Engineer: Which surface of the target, the curli assembly component CsgE from Salmonella typhi, does this 72-residue minibinder cover?

The target sequence: NEVEVEVPGLLTDHTVSSIGHEFYRAFSDKWESEYTGNLTINERPSARWGSWITITVNQDVIFQTFLFPMKRDFEKTVVFALAQTEEALNRRQIDQTLLSTSDLARDEF

The starting binder: SLSKKMKKRVEDFIDYAIEFRYQHDFSQEAFMEAAYLIFQLIDLIEDPESTEEEAKEAIKKLKKIMEKVKNQ

A model of the two together, with the target as the first chain:
């Protein structure tokens, strides 16, 4: 591969409310990770306090947050979610590398 | 389910905790723990099988997290 192929990671939208879909859209527009697996963005809305957002990999919750119905903290919440999800994925990848290989040359093609 | 008085107490506490979240810097760990407890409290309000002891315990735990955040 002479050109570094951008293998797309999948972002799956399991949100249900309009503000939840806005969160998904904002997150996906700004998501620039090299992670190639599937991330699912999930929502459990409440009557008046906004929504519980979880971001999962293979049913493991790697990030979760509140998403309020008022938009004043919306952008900060998206930025925080992006940063924290990336950090959580990096830790997950390091752990998987340590468990699955004892040889730095595992990247053989 | 929770009594009307206890639901009001839980709702007021959730409102307070959310305001506290905006006024203080949480570590990632403290934020995740607090957010989980807020979600649990919301779930308890709506769950017909919830008990007042469950709600009181969750409030107690969330107060401890908020005290740690306030003092860091």

Analyst: Its first two helices cover the target's aromatic Trp49, Trp52, Phe66 and Phe68, along with the charged Arg44, Arg48 and Asp73. All structures and binding outcomes here are computed predictions, not laboratory measurements.

Engineer: What happens with valine in place of Phe31, in the binder's second helix?

Analyst: Phe31 only grazes the target's Thr65 and Phe66. Predicted affinity is about unchanged, so the starting binder remains the current lead. The variant cannot be placed reliably, leaving its contacts unknown.

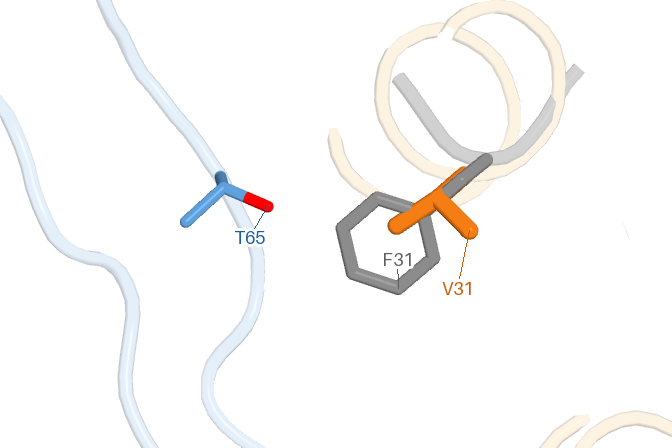
Valine (orange) in place of Phe31 (gray), with target Thr65 (blue) and the old binder overlaid on the new pose. The close-ups each come from a single predicted structure, whose polar contacts are dashed; some don't hold up in repeat predictions, and the text doesn't count them.

Engineer: And alanine in place of Phe31?

Analyst: This removes the same lightly touching ring, and the variant is inferior by the score. Its placement is also uncertain, so contacts cannot explain the drop.

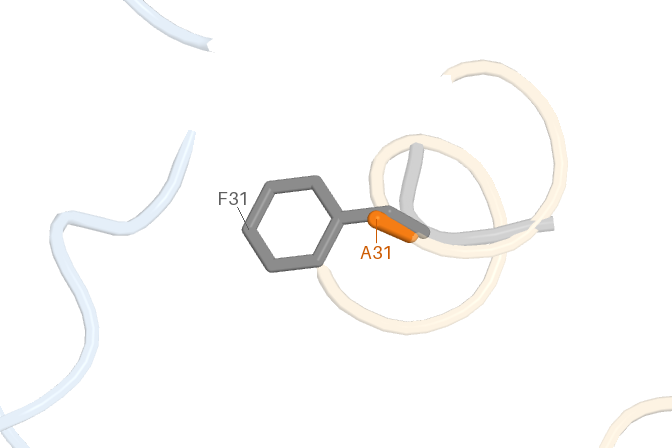
Alanine in place of Phe31, with the old binder overlaid on the new pose and no target residue close enough to draw.

Engineer: What about leucines in place of Glu11 and Asp15, in the first helix?

Analyst: Glu11 rests against target Trp49, while Asp15 hydrogen-bonds to it and forms a salt bridge with target Arg48. Predicted affinity is lower. No dependable pose emerges. Losing the aspartate's polar bonds may be responsible, but the edits are not separated.

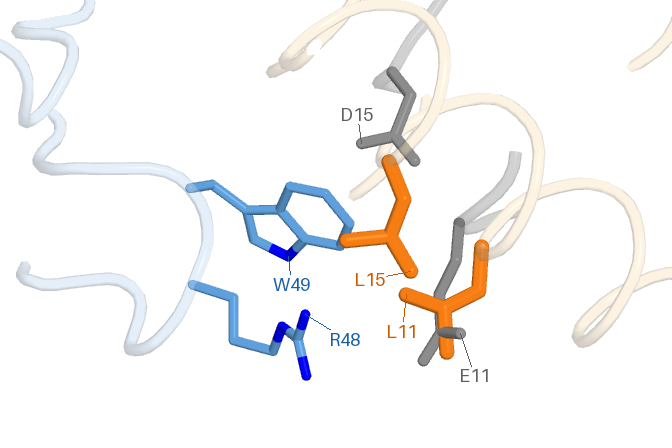
Leucines in place of Glu11 and Asp15, with target Arg48 and Trp49.

Engineer: Glycine in place of Ala35, in the second helix?

Analyst: Ala35 just brushes target Trp52. This variant is far superior by the score and becomes the current lead. Gly35 lightly touches the target's Trp52, Phe66 and Phe68, and binder Ile18, Arg21 and Phe31 gain contacts with target Pro69, Phe68 and Asp73, respectively. Glycine usually destabilizes helices, but removing the methyl group may let this one settle closer to the aromatic surface.

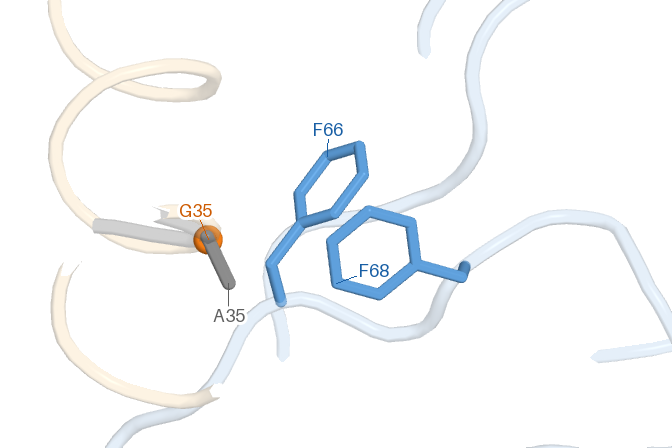
Glycine in place of Ala35, with target Phe66 and Phe68 and the old binder overlaid on the new pose.

Engineer: How do leucines in place of Ile18 and Phe31 fare?

Analyst: Ile18, in the first helix, touches target Trp49, Phe68 and Pro69; Phe31 now meets target Phe68 and Asp73. Predicted affinity is higher, and both edits carry forward. Leu18 adds target Met70, Leu31 keeps only Phe68, and binder Asp25 gains a salt bridge with target Arg72. A better nonpolar fit is plausible, though this variant cannot credit either edit alone.

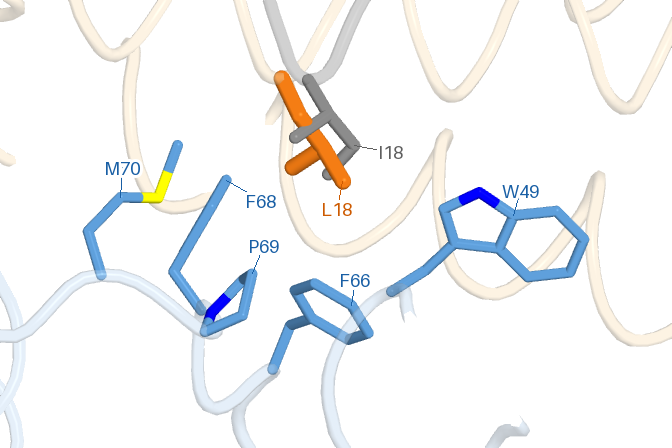
Leucine in place of Ile18, with target Trp49, Phe66, Phe68, Pro69 and Met70.

Engineer: Histidine in place of Met32, in the second helix?

Analyst: Met32 lies against target Thr65 and Phe80. The variant is level by the score, so methionine stays. Histidine keeps both contacts and hydrogen-bonds to Thr65, while contacts form elsewhere with target Arg72 and Lys76. These additions bring no evident benefit.

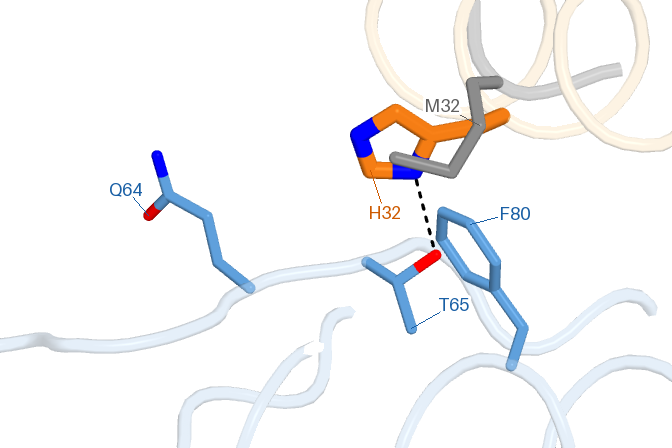
Histidine in place of Met32, with target Gln64, Thr65 and Phe80.

Engineer: Tryptophan in place of Phe39, further along that helix?

Analyst: Phe39 sits against target Arg44 and Trp52. The variant is superior by the score and becomes the current lead. Trp39 keeps those partners and adds target Ser51 and Phe66, although binder Glu46 loses a salt bridge with Arg44. The larger ring probably covers these strands more fully.

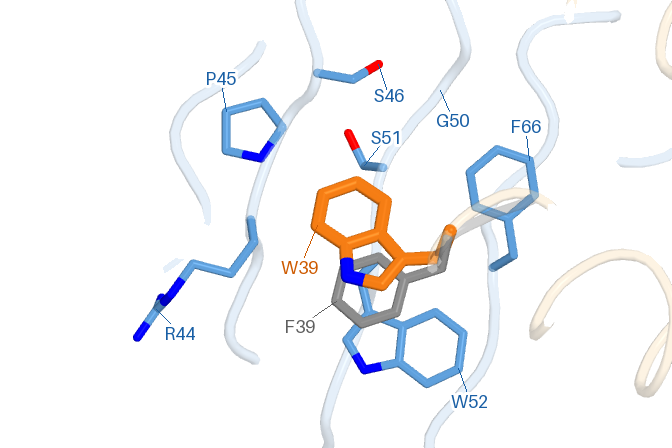
Tryptophan in place of Phe39, with target Arg44, Ser51, Trp52 and Phe66 among the residues drawn.

Engineer: What does valine in place of Arg21 do?

Analyst: This first-helix arginine touches target Phe68, Met70 and Arg72, with a backbone hydrogen bond to Arg72 and a salt bridge to Asp73. It also sits near the positive charges of target Arg72 and Lys76. Predicted affinity holds about steady, and arginine stays. Valine retains the Phe68 and Arg72 contacts, including the backbone bond. Relief from repulsion may offset the lost interactions.

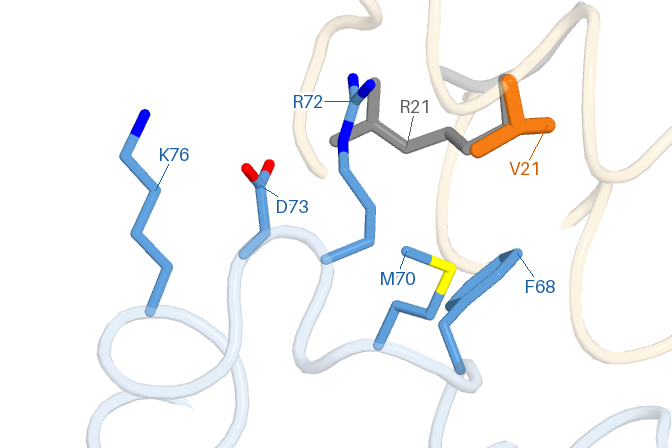
Valine in place of Arg21, with target Phe68, Met70, Arg72, Asp73 and Lys76.

Engineer: Tryptophan in place of Asp15?

Analyst: Asp15 still makes its salt bridge to target Arg48 and hydrogen bond to Trp49. Predicted affinity is far lower. Tryptophan lies against both residues but makes neither bond, and binder Asp25 loses its bridge to target Arg72. Although binder Glu11 now pairs with Arg48, the aspartate's polar bonds seem hard to replace.

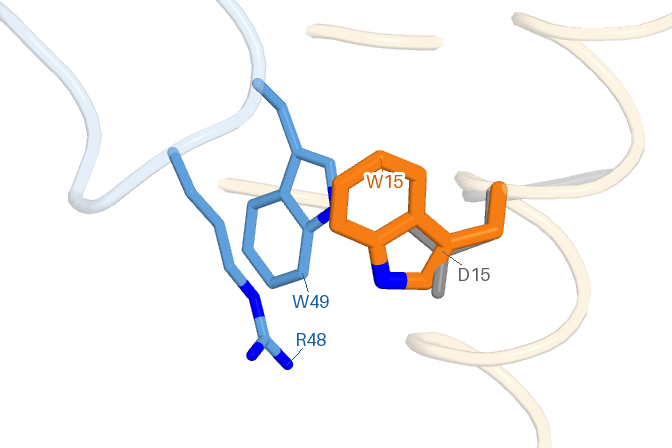
Tryptophan in place of Asp15, with target Arg48 and Trp49.

Engineer: Leucine in place of Ile45, late in the second helix?

Analyst: Ile45 leans on target Trp49. By the score the two designs are comparable, and the current lead stands. Leucine touches the same ring, suggesting either shape serves, although some contacts elsewhere disappear.

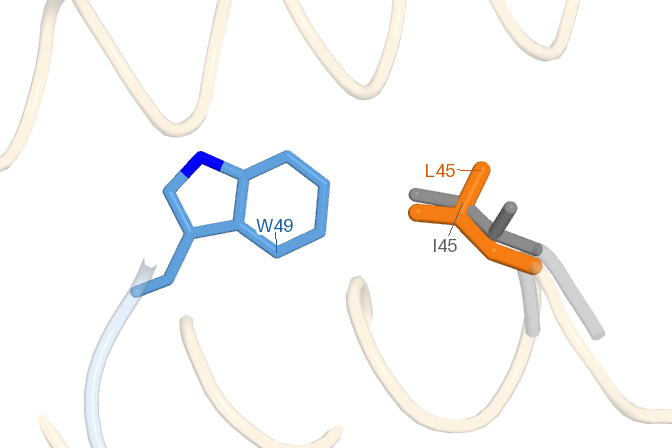
Leucine in place of Ile45, with target Trp49.

Engineer: What about histidine in place of Met32 now that the binder carries Trp39?

Analyst: Met32 still contacts target Thr65 and Phe80. This variant is inferior by the score. Histidine touches only Thr65, without a hydrogen bond, and binder His24 loses a backbone bond to target Arg72. Giving up Phe80 with no polar bond in return may explain the decline.

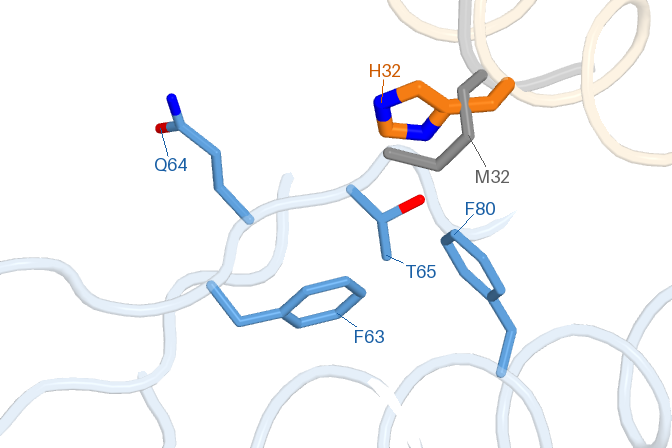
Histidine in place of Met32, with target Phe63, Gln64, Thr65 and Phe80.

Engineer: And isoleucine in place of Leu18?

Analyst: Leu18 spans target Trp49, Phe68, Pro69 and Met70. With this reversal, predicted affinity is lower. Isoleucine loses Phe68, and contacts with target Met70 and Arg72 shift from binder Arg21 toward Tyr22. Leucine, branching further from the backbone, probably fits better, which suggests it contributes to the earlier paired gain.

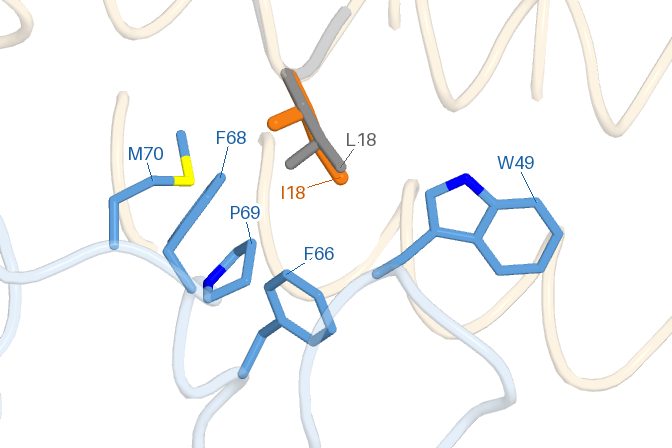
Isoleucine in place of Leu18, with target Trp49, Phe66, Phe68, Pro69 and Met70.

Engineer: Valine in place of Ile42, in the second helix?

Analyst: Ile42 meets target Ser46, Trp49 and Phe66. Predicted affinity is similar, so isoleucine remains. The smaller valine reaches only Trp49, but binder Trp39 picks up Ser46 and binder Glu46 regains its bridge to target Arg44, perhaps compensating.

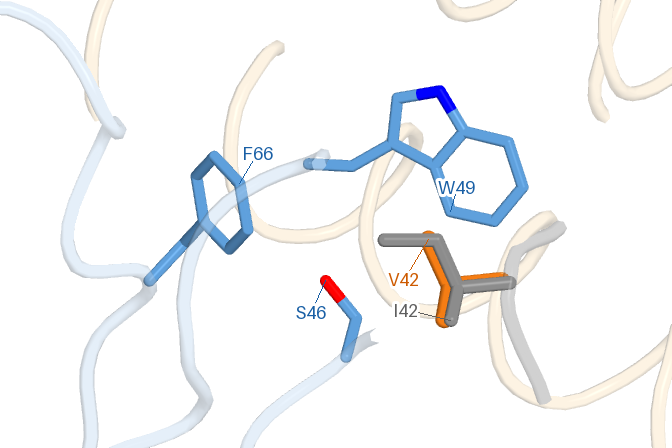
Valine in place of Ile42, with target Ser46, Trp49 and Phe66.

Engineer: Tyrosine in place of Glu33, together with arginine in place of Lys60?

Analyst: These sit in the second and third helices, without lasting target contact. The variant roughly ties by the score and is not kept. Neither new side chain engages the target steadily, which probably explains the tie.

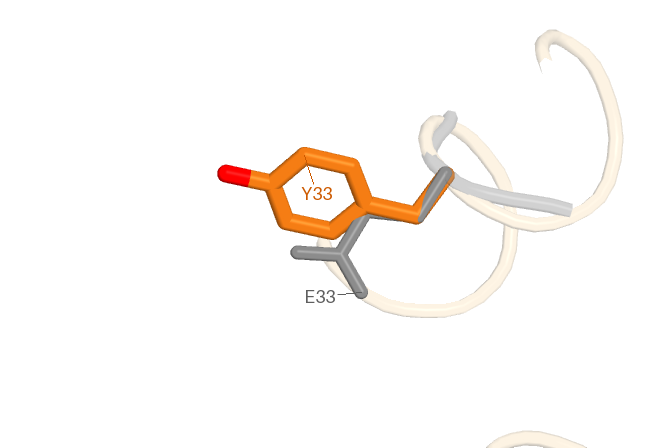
Tyrosine in place of Glu33, with no target residue close enough to draw.

Engineer: Histidine in place of Met32, combined with leucine in place of Asp43?

Analyst: Met32 touches target Thr65 and Phe80; Asp43, in the same helix, no longer holds its original bridge to target Arg44. Predicted affinity is essentially unchanged, and neither edit carries forward. His32 keeps both partners and hydrogen-bonds to Thr65, while Leu43 skims Arg44. Histidine seems tolerated when it has both that bond and the Phe80 contact.

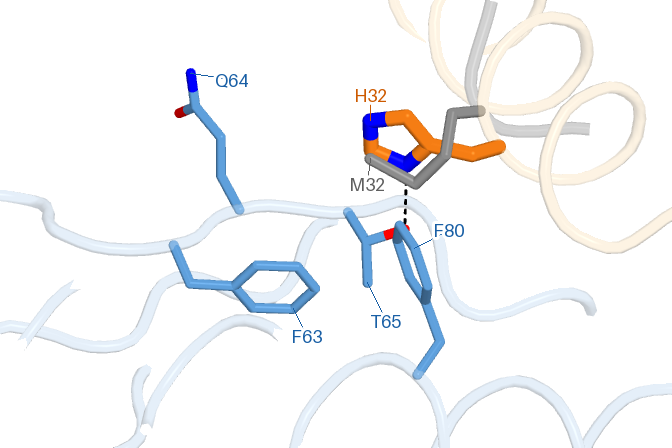
Histidine in place of Met32, with target Phe63, Gln64, Thr65 and Phe80.

Engineer: Leucine in place of Ile14, in the first helix?

Analyst: Ile14 rests on target Trp49. The score hardly separates the designs, so the current lead stays. Leucine keeps that contact, presumably offering a similar nonpolar surface.

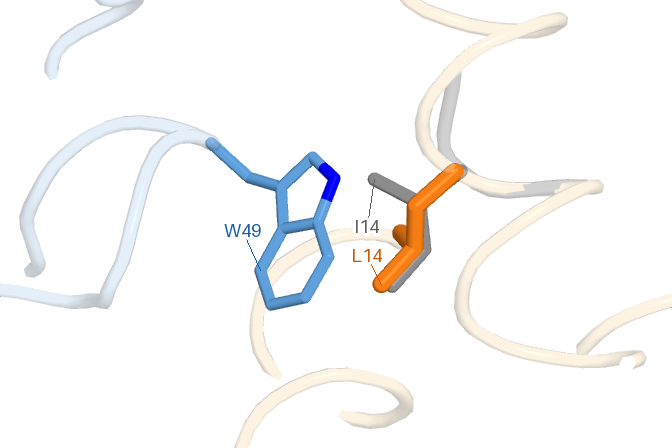
Leucine in place of Ile14, with target Trp49.

Engineer: Aspartate in place of Tyr22, near that helix's end?

Analyst: Tyr22 makes a backbone hydrogen bond with target Arg72. Predicted affinity is much the same, and tyrosine is retained. Aspartate preserves the bond, probably because it does not depend on the side chain.

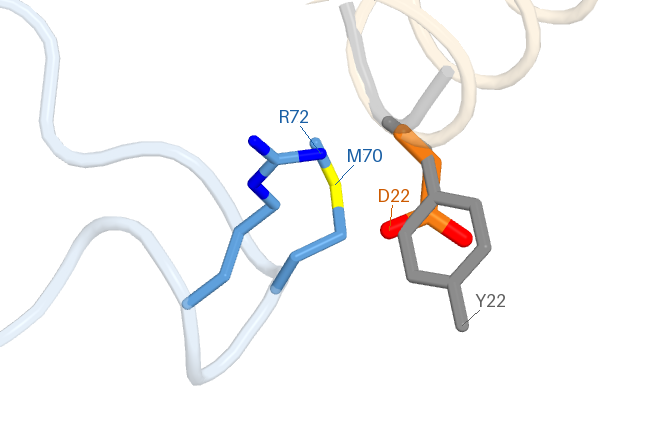
Aspartate in place of Tyr22, with target Met70 and Arg72.

Engineer: Lysine in place of Leu31?

Analyst: Leu31 sits against target Phe68. By the score, the variant is inferior. Lysine only grazes target Phe68 and Asp73, forming no salt bridge. It likely weakens a nonpolar contact while bringing in a charge without a good partner.

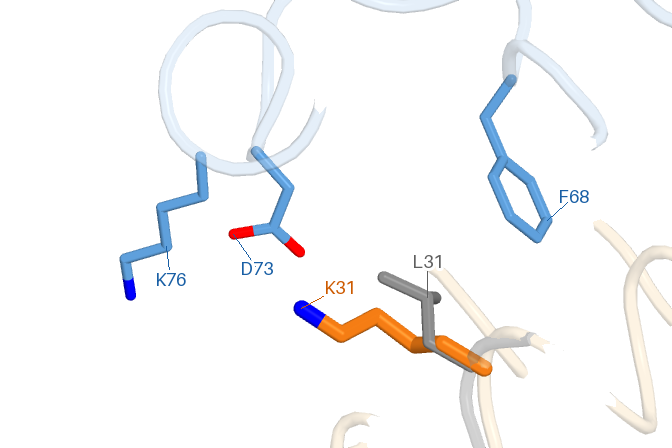
Lysine in place of Leu31, with target Phe68, Asp73 and Lys76.

Engineer: Which design is best overall?

Analyst: The one with leucines in place of Ile18 and Phe31, glycine in place of Ala35, and tryptophan in place of Phe39. Its predicted affinity is far higher than the starting binder's, and its interface is modelled with confidence.

Its sequence: SLSKKMKKRVEDFIDYALEFRYQHDFSQEALMEAGYLIWQLIDLIEDPESTEEEAKEAIKKLKKIMEKVKNQ

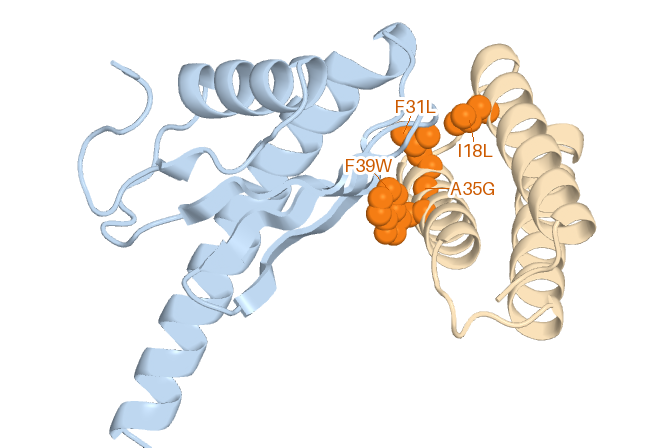
The whole final complex, with the target pale blue, the binder pale orange and side chains that differ from the start as orange spheres.

Engineer: So what does this target want from a binder?

Analyst: The predictions favor glycine at binder position 35, facing the aromatic patch, with a broad tryptophan at 39 and a leucine at 18 that reaches from target Trp49 to Met70. They also favor aspartate at 15, bonding to target Arg48 and Trp49. Aliphatic side chains at binder positions 14, 42 and 45 surround that same Trp49, with some freedom of shape. Leucine suits position 31, against target Phe68, and methionine at 32 covers target Thr65 and Phe80 more consistently than histidine.

Binder positions 21, 22, 33, 43 and 60 tolerate the edits described without gain. The predictions argue against alanine or lysine at 31, isoleucine at 18, and especially trading the polar bonds of Asp15 for hydrophobic bulk.